User: The target is a DinB family protein from Chloroflexota.

Target sequence: MTIGIEIANNLHNELTLSREIIGRLPTELLDWKPHPKSPSAGELSVHITDMFEWIKLAATSDELDYASKSFEVYRPHSTNDLLDYFDRSTNSAAAAVAAMSDSYMRENWIVRNGDRIFFSRPREEVIRVDCLHHVIHHRGQLTVYFRLNDIILPGVYGPNSEE

Starting minibinder: HPSLSSLDAMMSFDVYEKAKKLLDLLESSNPEENREEIAELASEVARESGLDDEQRPAFVDAVKNGSGGGGESSRIVKRVLKMLIFLYRAFWQ

The two are predicted to dock like this:
């Protein structure tokens, strides 16, 4: 089993869970914040989605250069809009990772802004640590947003006890 | 020292919020109606952001030349704001 296939199997699970959790966010709570300095629930959901896009970029390119990349600063107006953004942003990410050779996984991926290099690290580390662990971290934050607003979480509160 | 420079290069939460608001105003249907607020926010973002020595003057010039809407200067300002927002979010805790 290659590193890519192993990570892609885990990525399938994380994509499925993340989509389900994000899809439970009511449209009227997209702008809700637990604190003025916290991201809104919509912003946090977009950020989780963007980390999956970073995985796809690491799998399919040699670098992310902020000076040359066109960015979408996405703002959802409904949960359905957010799910559409999730689907188009994460499409083929698992397939791209599964196709990576072990040697490609070990090569450095670069994040820069023009001449300023923020980091240069093996793609495996970027995908596992900067992206997947980062998704899990922020998704954990999002579940607290849900609890504060009495939103039922998948498989956390026992599906038969609250559904 | 690179870690300290990295902290100095990252914009604060307050500047991040100003960058988001400025982008929203520039992308609104009537940016001209908010010309004074756009100019103030752009000045604050230019002063307090983590733009490098090449990006900051380009941003300032674009703000000065593009406050009237939709031209090349406005596109430059929006591009820089989007970059700043993504950089801030990349280091969200």
């Amino acid at each position: 089993m290659t590193i890519g296939i192993e990570i892609a199997n885990n990525l399938h699970n994380e994509l499925t869970l993340s989509r389900e959790i994000i899809g439970r966010l009511p449209t009227e709570l997209l702008d809700w914040k637990p604190h003025p300095k916290s991201p809104s629930a919509g912003e946090l959901s977009v950020h989780i989605t963007d980390m999956f896009e970073w995985i796809k970029l690491a799998a399919t390119s040699d670098e992310l250069d902020y000076a040359s990349k066109s960015f979408e600063v996405y703002r959802p107006h409904s949960t359905n809009d957010l799910l559409d953004y999730f689907d188009r942003s994460t499409n083929s990410a698992a397939a791209a990772v599964a196709a990576m050779s072990d040697s490609y996984m070990r090569e450095n991926w670069i994040v820069r802004n023009g001449d300023r290099i923020f980091f240069s690290r093996p793609r495996e580390e970027v995908i596992r640590v900067d992206c997947l662990h980062h998704v899990i971290h922020h998704r954990g934050q999002l579940t607290v947003y849900f609890r504060l607003n009495d939103i039922i979480l998948p498989g956390v509160y026992g599906p038969n006890s609250e559904e | 020292h690179p870690s300290l420079s990295s902290l100095d290069a990252m914009m604060s939460f307050d500047v991040y919020e100003k960058a988001k608001k400025l982008l929203d105003l520039l992308e609104s249907s009537n940016p001209e109606e908010n010309r004074e607020e756009i100019a103030e926010l752009a000045s604050e973002v230019a002063r307090e952001s983590g733009l490098d020595d090449e990006q900051r003057p380009a941003f300032v010039d674009a703000v000065k030349n593009g406050s009237g809407g939709g031209g090349e200067s406005s596109r430059i300002v929006k591009r820089v704001l989007k970059m700043l927002i993504f950089l801030y979010r990349a280091f969200w805790q």

All structures and binding effects here are computed, not measured.

How does the binder fare with Ala9→Trp, Phe13→Trp and Trp92→Leu?

Model: It ranks lower than the start. Originally, Ala9 makes no steady contact, Phe13 rests on target Lys37, and Trp92 lies against target Pro39, Glu43 and His47. The new design has no reliable placement, so lost aromatic packing and added bulk are both possible causes.

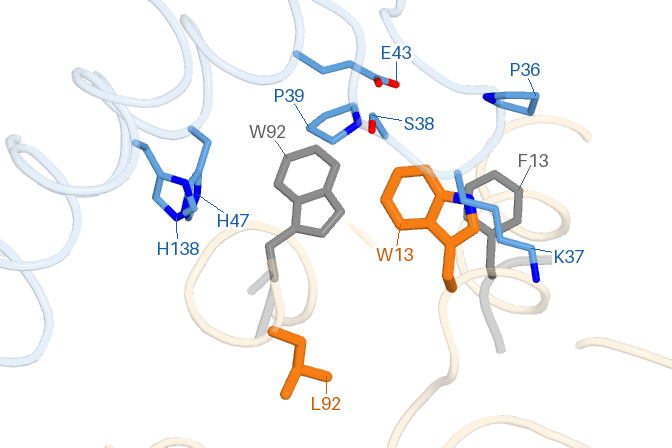
Trp92→Leu and Phe13→Trp, with old side chains gray and new ones orange, near target Lys37, Pro39 and His47 in blue. Dashes in these pictures mark polar contacts in a single prediction; only those that persist from model to model count as bonds in the text.

User: What about Ala9→Gly, Glu17→Ile and Phe86→Leu?

Model: This scores level with the start, which remains the incumbent. Phe86, in helix 5, touches target Asp50, Tyr66, Phe71, Glu72 and Val73; leucine keeps only Tyr66 and Val73. New packing of binder Met10 and Met83 against target Phe118 may compensate. Gly9 and Ile17 have no lasting contacts.

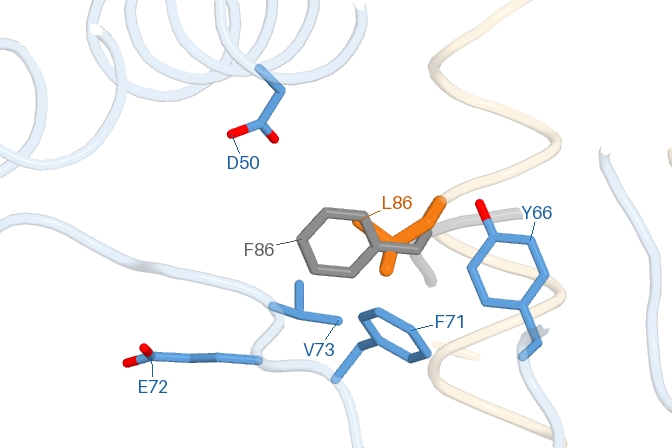
Phe86→Leu with target Asp50, Tyr66, Phe71 and Val73.

User: And Ser5→Asp, in helix 1?

Model: The ranking is essentially unchanged, so Ser5 stays. Neither residue engages the target consistently.

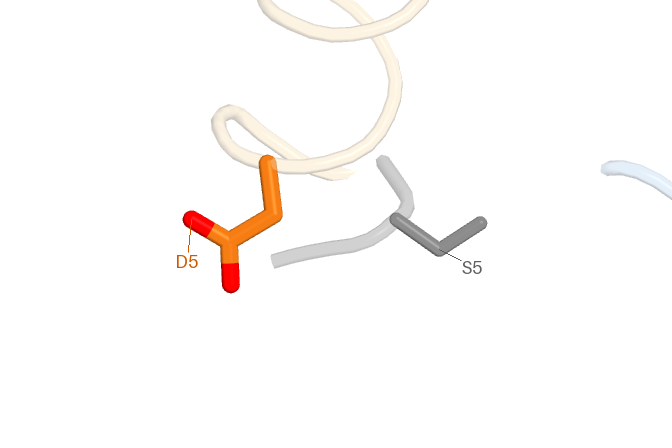
Ser5→Asp, with the old binder laid onto the new pose.

User: What does Gln93→Tyr do at the C-terminus?

Model: It ties with the incumbent and is not kept. The backbone still hydrogen-bonds to target His137, while packing replaces the hydrogen bond to target Gln141, apparently an even trade.

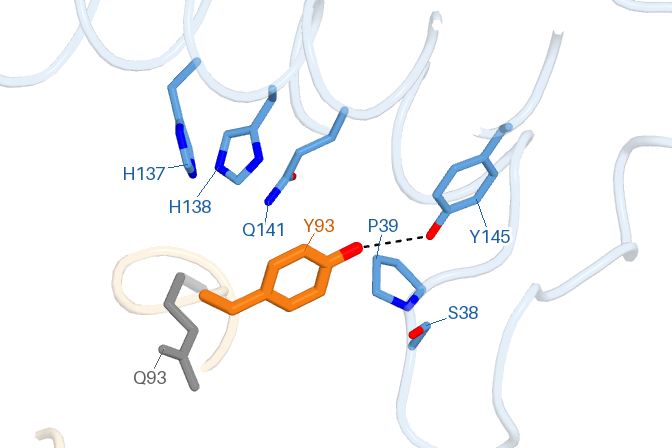
Gln93→Tyr with target His137, Gln141 and Tyr145.

User: How about Met83→His, in helix 5?

Model: That is predicted to diminish binding. Methionine lies against target Tyr66, whereas the histidine design cannot be placed with confidence. A flexible, nonpolar chain probably suits this aromatic surface better than a rigid, polar ring.

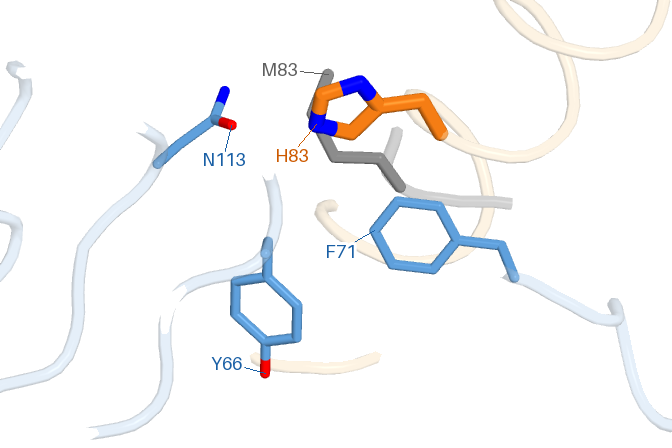
Met83→His with target Tyr66, Phe71 and Asn113.

User: And Arg79→Tyr, one turn earlier?

Model: It scores below the incumbent. Arginine donates a hydrogen bond to the backbone of target Ala67. Tyrosine may be unable to reproduce that geometry, though its pose is too uncertain to tell.

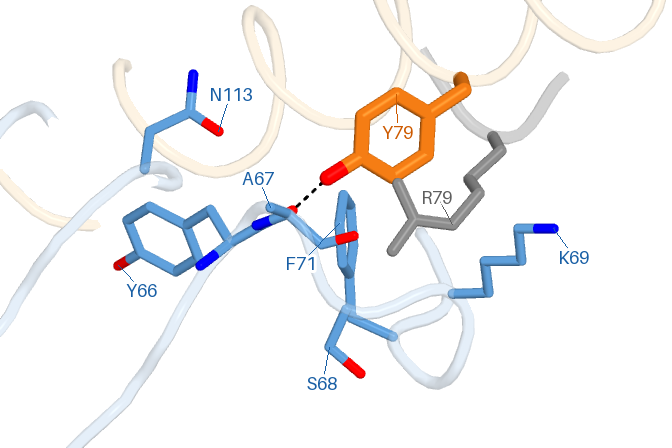
Arg79→Tyr with target Tyr66, Ala67 and Ser68.

User: What happens with Ile85→Gly, in the same helix?

Model: The design ranks lower. Isoleucine packs against target Val73, while glycine only grazes target His47. The binder shifts, losing contacts that include the salt bridge from its Arg89 to target Glu43. Removing the side chain plausibly loosens both the packing and the helix.

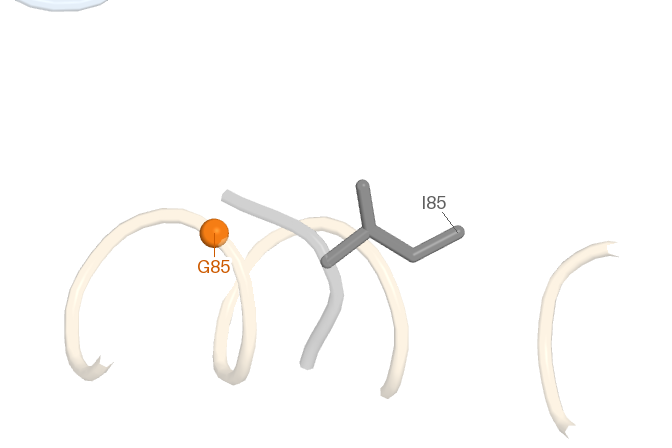
Ile85→Gly, with the old binder superimposed on the new pose.

User: What about Glu17→Leu, Met83→Phe and Ile85→Val together?

Model: They score far below the incumbent. The original residues respectively brush target Lys33 and pack against target Tyr66 and Val73; afterwards, no dependable pose emerges. A ring at 83 and a shorter chain at 85 echo earlier setbacks, but no single substitution can be blamed.

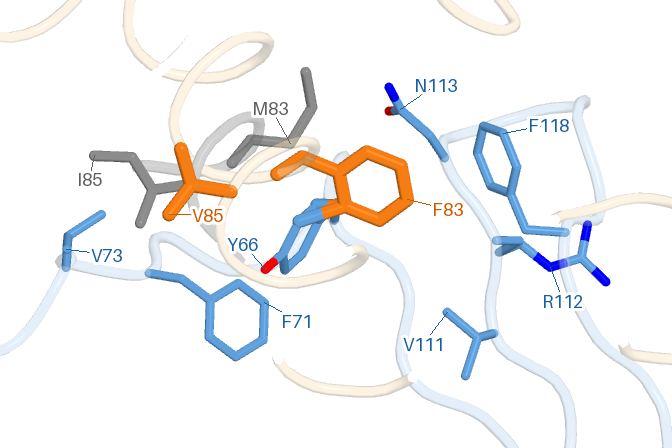
Met83→Phe and Ile85→Val with target Tyr66, Phe71 and Val73.

User: And Leu23→Thr, in helix 2?

Model: This is predicted to diminish binding greatly. Leucine helps cover target Val73, and with threonine the binder's placement becomes uncertain. A shorter, polar residue that is less suited to helices likely weakens this hydrophobic patch or the fold supporting it.

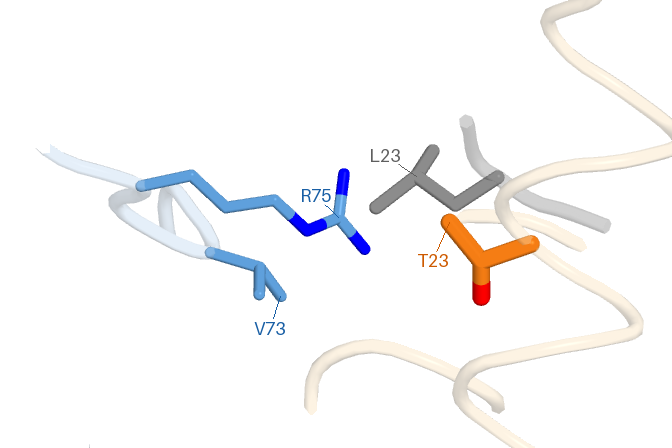
Leu23→Thr with target Val73 and Arg75.

User: How do His1→Ser, Leu4→Val and Phe86→Lys fare?

Model: The design ranks far higher and becomes the incumbent, carrying all three forward. Where Phe86 sets an uncharged ring against target Asp50, Lys86 forms a salt bridge. It also hydrogen-bonds to the backbone of target Glu72, while still packing against Phe71 and Val73. Binder Arg79 gains a hydrogen bond to target Ser70.

Lysine's hydrocarbon stem and charged tip seem well matched to an acid beside a nonpolar patch. Ser1 and Val4 show no steady contacts here, but the substitutions arrive together, so their shares remain unresolved.

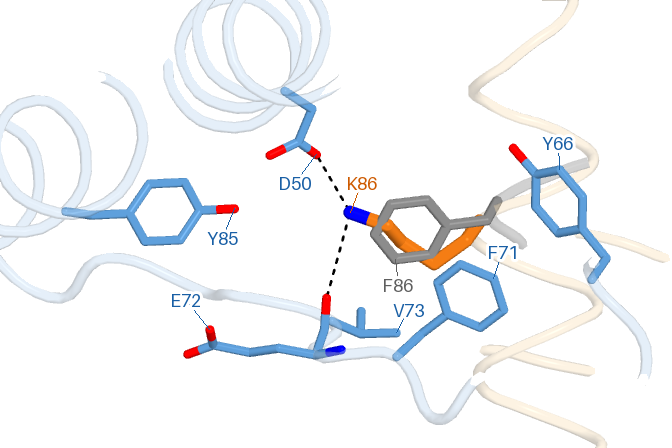
Phe86→Lys with target Asp50, Phe71, Glu72 and Val73.

User: From there, what does Lys82→Tyr do in helix 5?

Model: It scores about the same and is not adopted. Lysine touches target Val73, and tyrosine adds Phe71 and Glu72. However, binder Arg79 loses its bond to target Ser70 and binder Met83 changes partners, perhaps cancelling the gain.

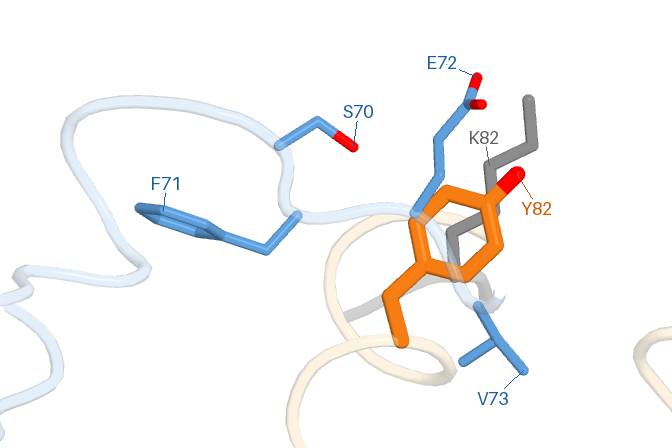
Lys82→Tyr with target Ser70, Phe71, Glu72 and Val73.

User: And Lys82→Ile?

Model: Another tie, so Lys82 stays. Isoleucine reaches the same three target residues as tyrosine, and binder Arg79 again loses its bond. Extra packing here seems to rearrange the interface without net benefit.

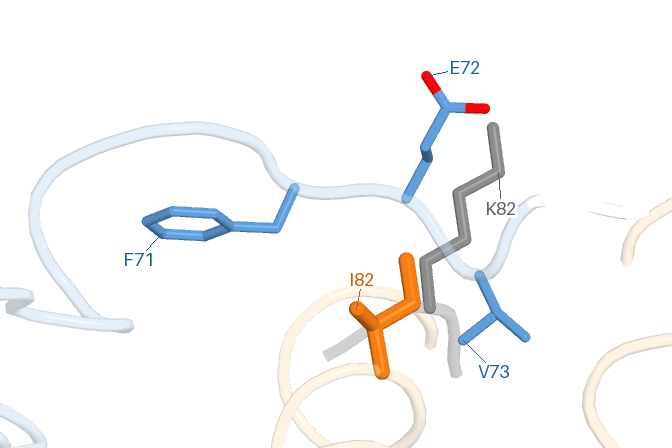
Lys82→Ile with target Phe71, Glu72 and Val73.

User: What about Val4→Ile, Glu17→Asp and Asp24→Glu?

Model: The ranking holds steady, and so does the incumbent. Position 4 still has no regular partner, and the two acids lose only glancing contacts with target Lys33 and Arg75. Binder Lys86 loses its hydrogen bond to target Glu72 without evident cost.

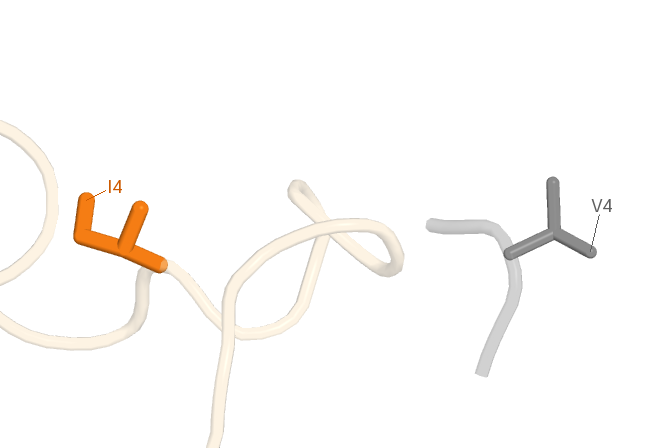
Val4→Ile, with the old binder overlaid on the new pose.

User: How does Arg89→Leu fare, late in helix 5?

Model: It ranks lower. Arginine forms a salt bridge with target Glu43, whereas leucine offers only a backbone hydrogen bond to target His47. Binder Phe91 and Trp92 gain contacts, but these apparently cannot replace the charge pair. The bond from Lys86 to target Glu72 also disappears.

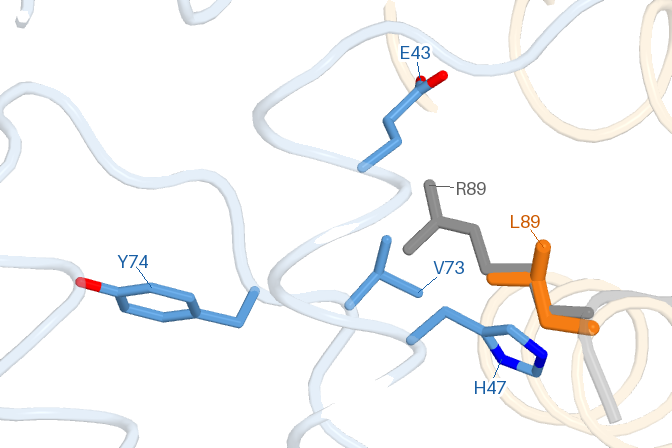
Arg89→Leu with target Glu43 and His47.

User: And Asp52→Leu, in the loop before helix 4?

Model: This is predicted to boost binding, and the design becomes the incumbent. Neither residue steadily touches the target, so the effect looks indirect. Binder Leu51 gains a backbone hydrogen bond to target Asn113, binder Asp53 pairs with target Arg116, and binder Leu23 packs against target Val73. Replacing the aspartate may let the loop position its neighbors more favorably.

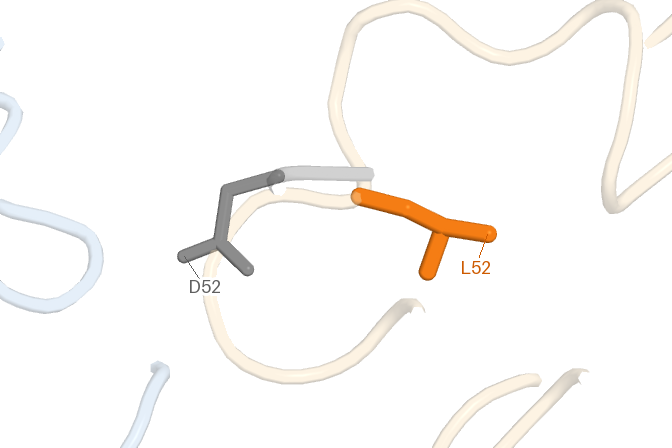
Asp52→Leu, with the old binder laid onto the new pose.

User: What about Ile76→Thr, Leu87→Met and Arg89→Phe, all in helix 5?

Model: That design scores below the incumbent. Position 76 has no steady contact either way, and Met87 preserves leucine's packing against target Tyr66 and Phe118. Phe89 lies against target Pro39, Glu43 and His47 but gives up the salt bridge. That loss is a plausible cause, given the Arg89→Leu result, though the other substitutions may contribute.

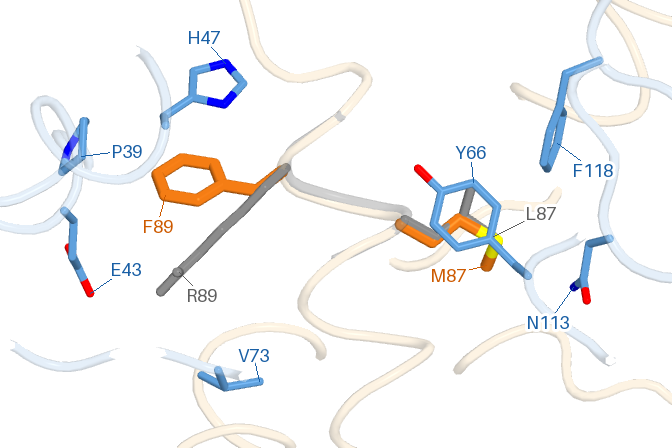
Arg89→Phe and Leu87→Met with target Glu43, His47, Tyr66 and Phe118.

User: Which design ranks highest overall, and what does this target want?

Model: The design with His1→Ser, Leu4→Val, Asp52→Leu and Phe86→Lys scores far above the start and has a confidently predicted interface. In its final model, Ser1 also hydrogen-bonds to target Asp130.

Final sequence: SPSVSSLDAMMSFDVYEKAKKLLDLLESSNPEENREEIAELASEVARESGLLDEQRPAFVDAVKNGSGGGGESSRIVKRVLKMLIKLYRAFWQ

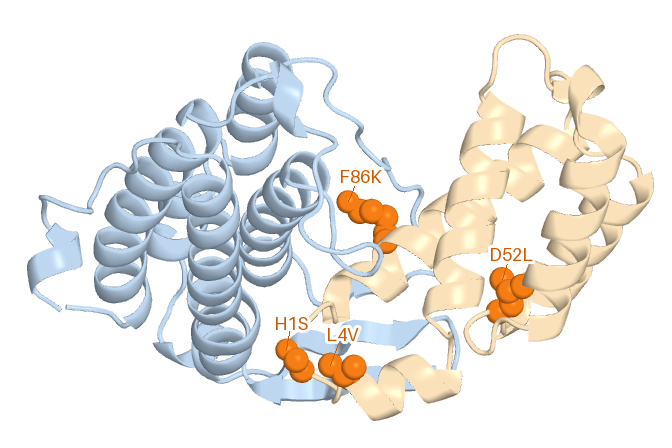
The final complex, with the target pale blue, the binder pale orange and side chains that differ from the start as orange spheres.

The predictions favor a helix 5 that combines positive charges with nonpolar packing. Long, basic side chains at binder positions 86 and 89 pair with target Asp50 and Glu43, while binder Arg79 hydrogen-bonds to target Ser70. Binder Leu23 and Ile85 supply aliphatic cover for target Val73, and binder Met83 and Leu87 meet the target's aromatic Tyr66, Phe71 and Phe118.

At the edges, the predictions favor leucine over aspartate at binder position 52, with its neighbors engaging target Asn113 and Arg116. Binder Phe13 and Trp92 provide aromatic packing, though neither is tested alone. The changes to avoid are nonpolar replacements for Arg89, rings at 79 or 83, and smaller side chains at 23 or 85. Extra packing at 82 brings no predicted gain.